The binder covers a patch of a bacterial RelE/ParE family toxin, from a type II toxin-antitoxin system, where β-strands lie beside helices. Aromatic and aliphatic side chains share this surface with several charged ones. The binder is an antibody Fv made of a heavy chain (HC) and a light chain (LC).

Target sequence: MIYQVKITPFANRASKKFSPEVKKAAKAALKELAKNPYLGKELQAELSGFWSYKFLRYRIIFKADTQKKAVIVWAVGHRRDIYEAFGGHLLSLSSED

Starting Fv: VH: QVQLQESGPGLVKPSETLSLTCTVSGFSIRSTIIHWVRQAPGKGLEWLGVIDSDRDTTYNTPFTSRLTISVDTSKNQFSLKLSSVTAADTAVYYCARETYLVFDHWGQGTLVTVSS VL: EIVLTQSPDFQSVTPKEKVTITCRASQSVYWILHWYQQKPDQSPKLLIKHGTELASGIPSRFSGSGSGTDFTLTINSLEAEDAATYYCQQSLSYPLTFGQGTKLEIK

Computed backbone of the complex, before any changes:
Amino acid sequence: MIYQVKITPFANRASKKFSPEVKKAAKAALKELAKNPYLGKELQAELSGFWSYKFLRYRIIFKADTQKKAVIVWAVGHRRDIYEAFGGHLLSLSSED
Amino acid sequence: QVQLQESGPGLVKPSETLSLTCTVSGFSIRSTIIHWVRQAPGKGLEWLGVIDSDRDTTYNTPFTSRLTISVDTSKNQFSLKLSSVTAADTAVYYCARETYLVFDHWGQGTLVTVSS
Amino acid sequence: EIVLTQSPDFQSVTPKEKVTITCRASQSVYWILHWYQQKPDQSPKLLIKHGTELASGIPSRFSGSGSGTDFTLTINSLEAEDAATYYCQQSLSYPLTFGQGTKLEIK
């Protein structure tokens, strides 16, 4: 079962700054999410419905549409920076790394 | 209090450059994503482009050769320049703040008329 | 480019009636579709975000539904102040696009 990955403008802006190493790791992470979006961790409280997937010291924030077989990437960034890029919605990720 | 306000000349001659500013207050300009949207009289909304907090811009396809969006953090201002204007560029111009893919705050808009 | 087509273009309605406005996308936008209200001589105002989420300060008579390609804005008991033009807008991909608008007038 393969999900189609769609990257929002917000997430795409962040990825432009990644080093070649990080871009390669992000691409591999997206391939794994395309196979099984449940490999991520579901976020809580006001972020319910969003999921997080770790790669290196980075995070992919996404939602999956199981009926349309799509993974919608909302944000991607370094663990430290992603809180500012996604505002307070990422507070539930502070317990990682 | 979040506020955005557009300003600029109300009248621009054909072939000249339309130049607008969007002055912001009530939030940090450094992390702000600003879009420009216009509306010709009696018509719908048209997205022009965006500038993100890293000053990267993306423009709607018909405008890529004529449109420049920029920011001056020292003045809390975003700017739009549209070169080589025609009567088709007559519209109300809005700046809008993006939060999580939505336009949650809009300026009041400023009418620009392109006429000889 | 993702084209958003609204229906109807115009509707004359009686206060307290239920009003339904639709937006159809030329391809799936999943749930990344928003609704704005624009009263005469005013800037647009966010009503519904991400398909179904009511924006802060918006009366509960407004609701959004749908996903994928077909979306609906509902006003359950129309008030006179709801006379306005309504726009759907997608943020899935650039260029960002709006529907052509639906104008509501009070009979």

Binder residues carry the prefix HC or LC, and residues without a prefix belong to the target. Numbering runs sequentially along each chain and follows no antibody scheme. Each candidate is made from the template, the best design so far, and compared with it. All structures and changes in binding are computed predictions, not experimental observations.

## Candidate 1: LC Y94L

LC Tyr94, in CDR-L3, rests against Pro9 and hydrogen-bonds to Arg13. One would expect the Y94L variant to bind more weakly than the template. It has no reliable modelled placement, but leucine has neither a flat ring to lay against proline nor a hydroxyl for the arginine, and either loss could matter.

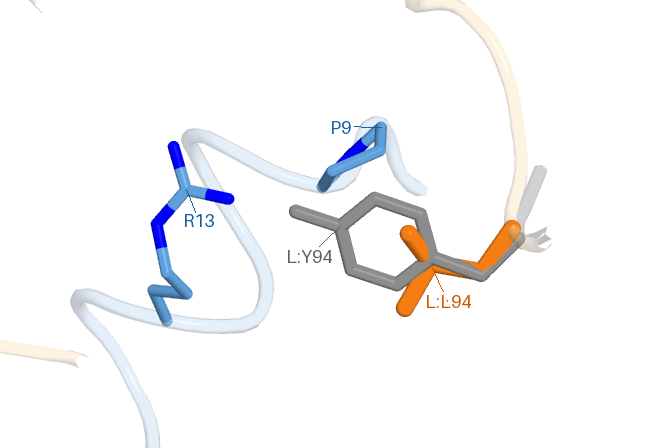
LC Y94L beside Pro9 and Arg13, with the old side chain gray, the new one orange and target residues blue. Here and below, any dashes link polar atoms that lie close in one sampled model; the text follows the consensus of the predictions, so the two can differ.

## Candidate 2: HC L101Y

HC Leu101, in CDR-H3, touches Thr8 and Trp74. In the L101Y variant, the binder's predicted hold on the target is weaker. The new contacts are uncertain, though a long, rigid tyrosine may need more room than this site offers.

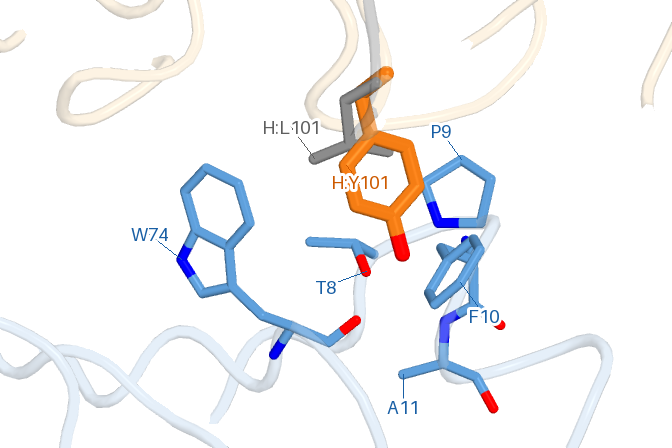
HC L101Y laid onto the template's pose, near Thr8, Phe10 and Trp74.

## Candidate 3: LC Y30K

LC Tyr30, in CDR-L1, lies across the strand residues Lys6, Ala70 and Ile72. With Y30K, predicted affinity is compromised. No dependable pose emerges. Lysine presumably covers the nonpolar surface less well than a ring, and it brings positive charge close to Lys6.

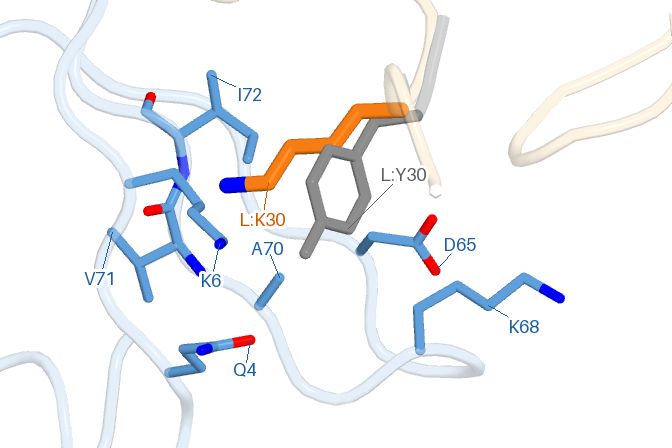
LC Y30K superimposed on the template's pose, with neighbours including Lys6, Lys68, Ala70 and Ile72.

## Candidate 4: HC H35E

HC His35, in CDR-H1, makes no lasting contact with the target. Next to the template, the H35E variant is predicted to bind worse. Its placement is unresolved, and direct contacts do not explain the result. A new charge here might disturb the support of the binding loops.

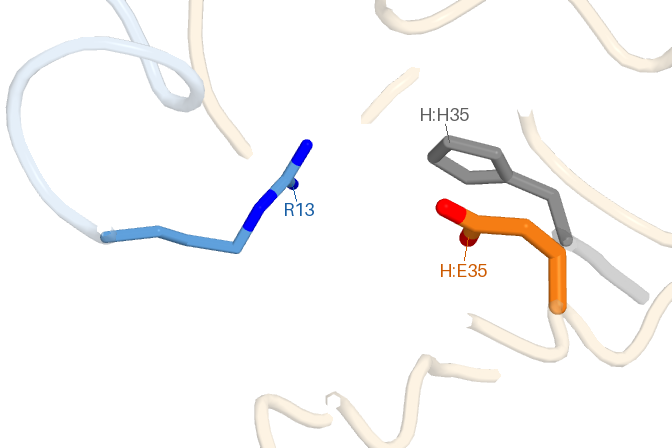
HC H35E shown with Arg13.

## Candidate 5: LC W31F

LC Trp31, in CDR-L1, spreads over Lys63, Ala64, Asp65, Ile72 and Trp74. Following W31F, the target is expected to be bound less well than by the template. The complex cannot be modelled with confidence. Phenylalanine is still aromatic, so the greater breadth of the indole is probably what suits this stretch of strands.

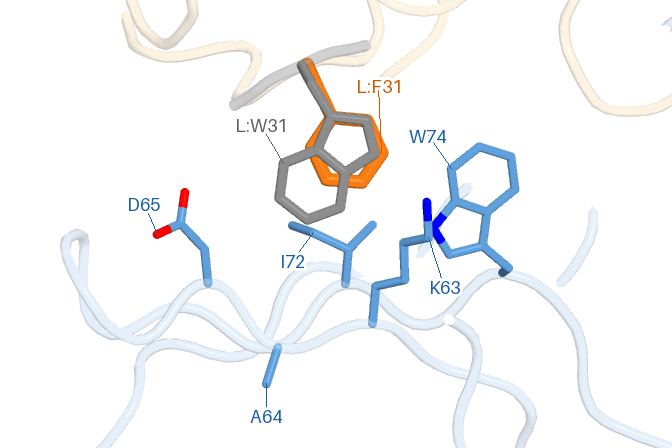
LC W31F against Lys63, Ala64, Asp65, Ile72 and Trp74.

## Candidate 6: HC E98L

HC Glu98, in CDR-H3, only grazes Phe10. In the E98L variant, the computed interaction with the target is weakened. No clear binding geometry results, and so marginal a contact explains little. The glutamate may help to shape its own loop in a way that a nonpolar residue cannot.

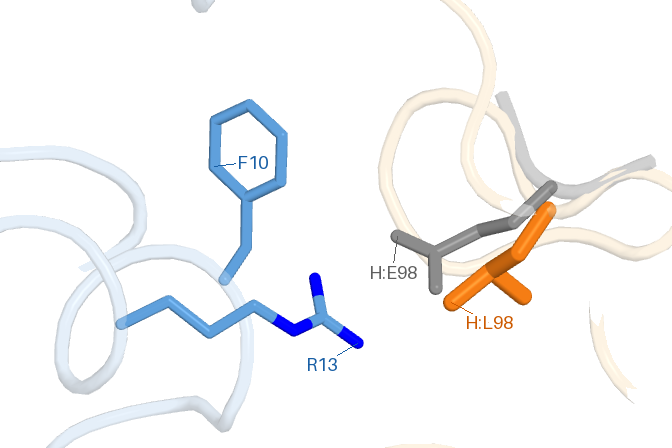
HC E98L laid onto the template's pose, beside Phe10 and Arg13.

## Candidate 7: HC Y100F

HC Tyr100, in CDR-H3, leans on Phe86. One would expect the Y100F variant to bind far more tightly than the template, and it becomes the new template.

The ring now nestles among Phe10, Phe50, Trp74, Ala75 and Phe86, while HC Asp56 gains a salt bridge to Lys16. Burying a hydroxyl without a hydrogen-bond partner is costly, so its removal probably lets the ring settle into this hydrophobic pocket.

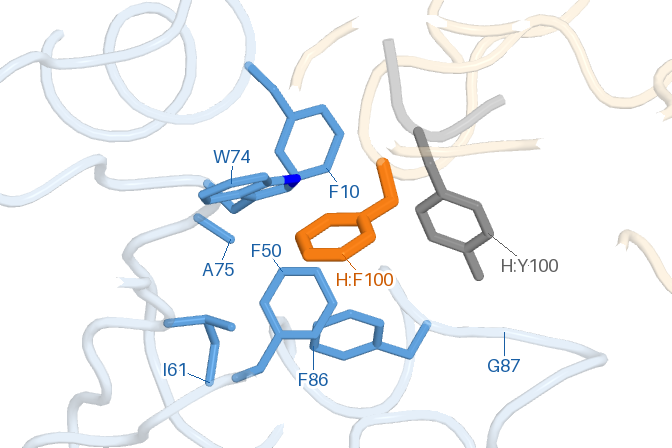
HC Y100F among target residues including Phe10, Phe50, Trp74, Ala75 and Phe86.

## Candidate 8: LC Y30V

In the current template, LC Tyr30 contacts Lys68 as well as Lys6, Ala70 and Ile72. With Y30V, the binder's modelled hold is far weaker. The variant's pose is uncertain. Valine is nonpolar but short, and together with the lysine result this suggests that the site favors the reach and flat face of tyrosine.

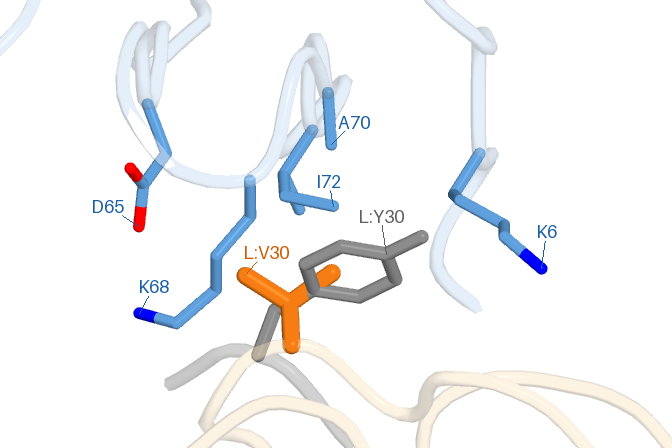
LC Y30V with Lys6, Asp65, Lys68, Ala70 and Ile72.

## Candidate 9: HC D56P

HC Asp56, in CDR-H2, forms salt bridges with Arg13 and Lys16, and its backbone hydrogen-bonds to Arg13. For D56P, predicted affinity is severely compromised.

Proline merely brushes Arg13. HC Asp52 and HC Asp54 also lose their salt bridges to Lys17, and LC Tyr30 parts from Lys68. New contacts of HC Ser31 with Glu84 and HC Arg55 with Lys17 do not appear to compensate. By removing a charge and constraining the backbone, proline probably unsettles the fit of the whole acidic loop against the basic helix.

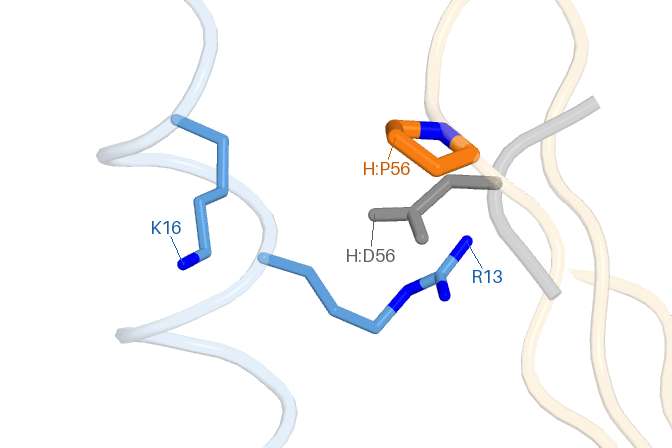
HC D56P facing Arg13 and Lys16.

## Candidate 10: HC E98Y

HC Glu98 still makes only glancing contact with Phe10. Next to the template, the E98Y variant is predicted to bind far worse. There is no trustworthy pose to show why. Leucine and tyrosine both remove the carboxylate, which hints at a role for that group beyond its slight contact with the target.

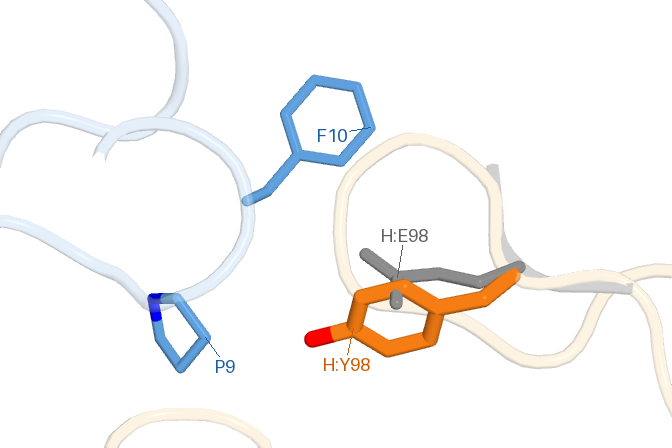
HC E98Y overlaid on the template's pose, near Pro9 and Phe10.

## Candidate 11: LC I32E

LC Ile32, in CDR-L1, sits against Ile72 and Trp74. Following I32E, the target is expected to be bound far less well than by the template. The new contacts cannot be assigned, but a carboxylate would probably have to shed water against these hydrophobic side chains with little in return.

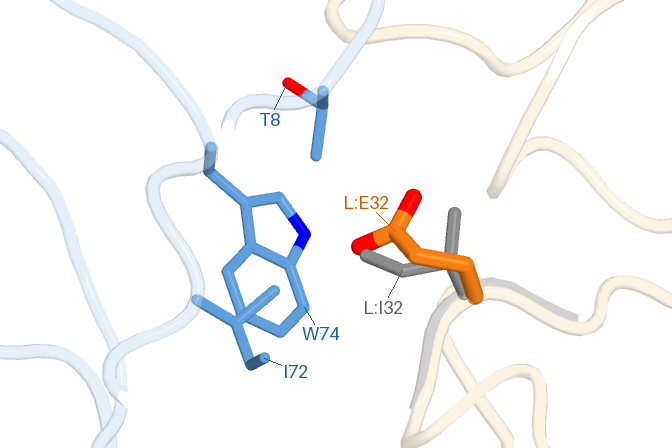
LC I32E laid onto the template's pose, beside Thr8, Ile72 and Trp74.

## Candidate 12: HC I33L

HC Ile33, in CDR-H1, meets Phe10 and Arg13. In the I33L variant, the computed interaction is roughly preserved, and the template stays as it is.

Leucine keeps both partners. Elsewhere, HC Thr58 gains a hydrogen bond to Arg13 and HC Phe100 reaches Ile61, while HC Val50 leaves Arg13 and HC Asp56 loses its salt bridges to Arg13 and Lys16. The two isomers seem to fit similarly, with the surrounding gains and losses about cancelling.

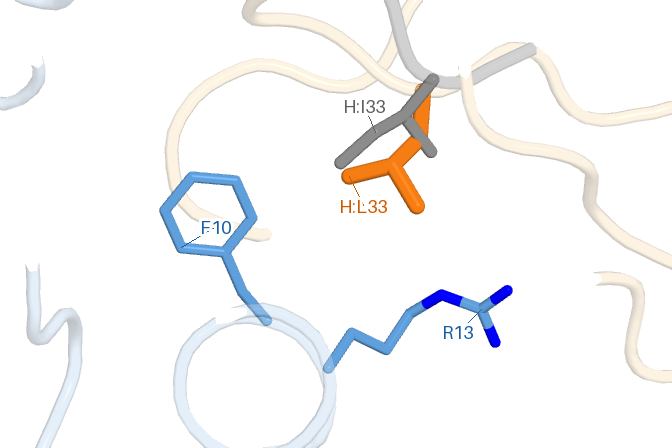
HC I33L next to Phe10 and Arg13.

## Candidate 13: LC I32V

This mutation shortens LC Ile32, the neighbour of Ile72 and Trp74, by one carbon. One would expect the I32V variant to bind more tightly than the template, and it is carried forward alongside HC Y100F.

Valine retains Trp74, but neither it nor LC Trp31 now touches Ile72, so the contacts alone do not explain the gain. A smaller side chain that, unlike glutamate, remains nonpolar may let the loop sit with less strain.

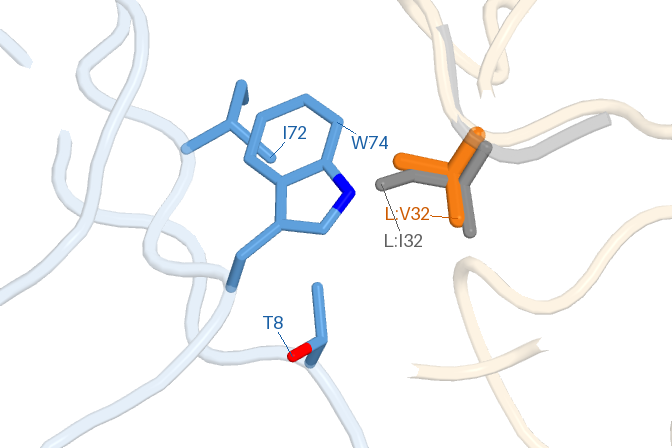
LC I32V with Thr8, Ile72 and Trp74.

## Candidate 14: HC I29V

HC Ile29, in CDR-H1, has no persistent partner on the target. In the I29V variant, the binder's predicted hold is essentially unchanged, and the mutation is not kept. Valine likewise stays out of contact, and the loop apparently tolerates the small loss of volume.

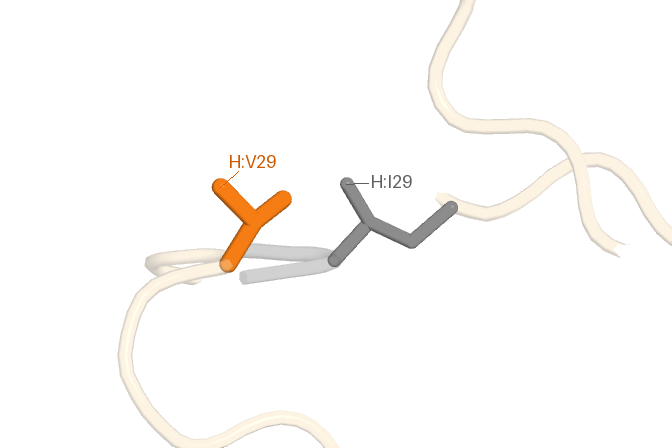
HC I29V, with no target residue close enough to be drawn.

## Candidate 15: HC L101F

HC Leu101 now lies against Thr8, Phe10 and Trp74. With L101F, predicted affinity falls sharply. No convincing pose is obtained. Since tyrosine also fares poorly here, the likely difficulty is the bulk of the ring, despite its aromatic neighbours.

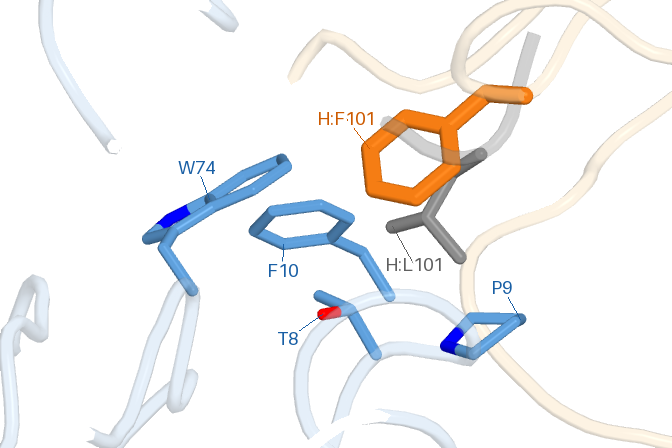
HC L101F among Thr8, Pro9, Phe10 and Trp74.

## Candidate 16: HC L101N

This mutation replaces HC Leu101, still against Thr8, Phe10 and Trp74, with a polar residue of similar shape. Next to the template, the L101N variant is predicted to bind better, and it is adopted.

Asparagine keeps contact with Thr8 and Phe10 and hydrogen-bonds to Thr8 and the backbone of Trp74. HC Glu98 closes onto Phe10 and LC Val32 onto Thr8, whereas HC Phe100 loses Phe10 and LC His50 loses a hydrogen bond to Trp74. The compact amide probably satisfies polar groups that leucine can only cover, without the crowding of a ring.

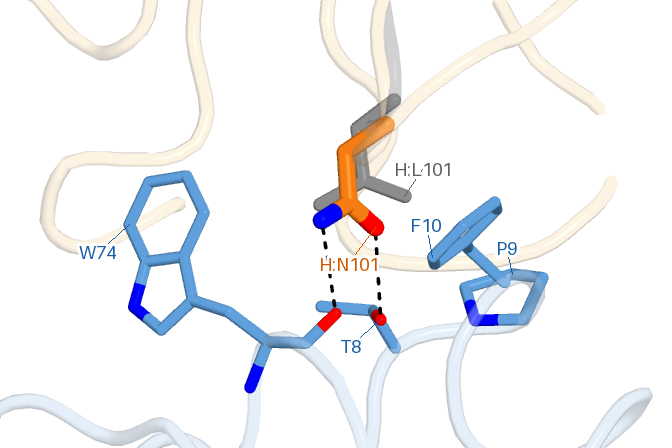
HC L101N among Thr8, Pro9, Phe10 and Trp74.

## The resulting interface

Candidate 16 is the best design overall, combining HC Y100F/L101N with LC I32V. It is predicted to bind far better than the starting Fv, and its interface is modelled with confidence.

Final Fv: VH: QVQLQESGPGLVKPSETLSLTCTVSGFSIRSTIIHWVRQAPGKGLEWLGVIDSDRDTTYNTPFTSRLTISVDTSKNQFSLKLSSVTAADTAVYYCARETFNVFDHWGQGTLVTVSS VL: EIVLTQSPDFQSVTPKEKVTITCRASQSVYWVLHWYQQKPDQSPKLLIKHGTELASGIPSRFSGSGSGTDFTLTINSLEAEDAATYYCQQSLSYPLTFGQGTKLEIK

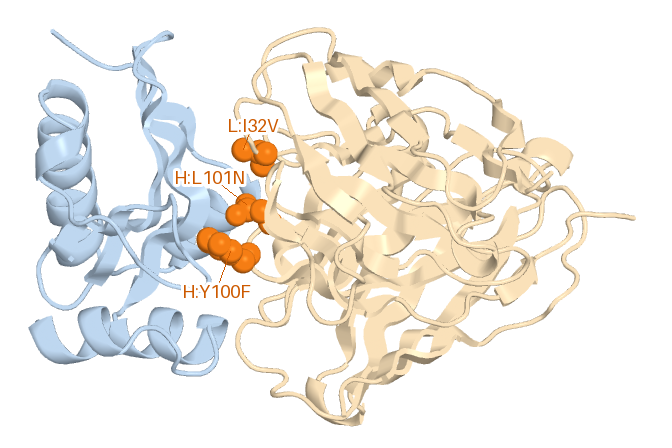
The whole final complex, with the target pale blue, the binder pale orange and the side chains changed by HC Y100F/L101N and LC I32V as orange spheres.

## What the target asks of a binder

In CDR-H3, the predictions favor different chemistry at adjacent positions. HC 100 suits a ring without a hydroxyl, set among Phe50, Ile61, Trp74, Ala75 and Phe86. HC 101 suits a compact amide that can hydrogen-bond to Thr8 and the Trp74 backbone.

Across the strands, they favor broad aromatics, LC Tyr30 and LC Trp31, followed by a small nonpolar residue, LC Val32, against Trp74. Along the basic helix, they favor the acidic cluster of HC Asp52, HC Asp54 and HC Asp56 facing Arg13, Lys16 and Lys17, although only HC Asp56 is tested by mutation. LC Tyr94 adds a ring for Pro9 and a hydrogen bond for Arg13, and HC 33 accepts isoleucine or leucine against Phe10 and Arg13.

The same predictions argue against aromatic bulk at HC 101, negative charge at LC 32, proline at HC 56, and trading these light-chain aromatics for smaller or charged residues. They also favor keeping HC His35 and HC Glu98, where the substitutions tried are costly even though the original residues start with little or no contact with the target.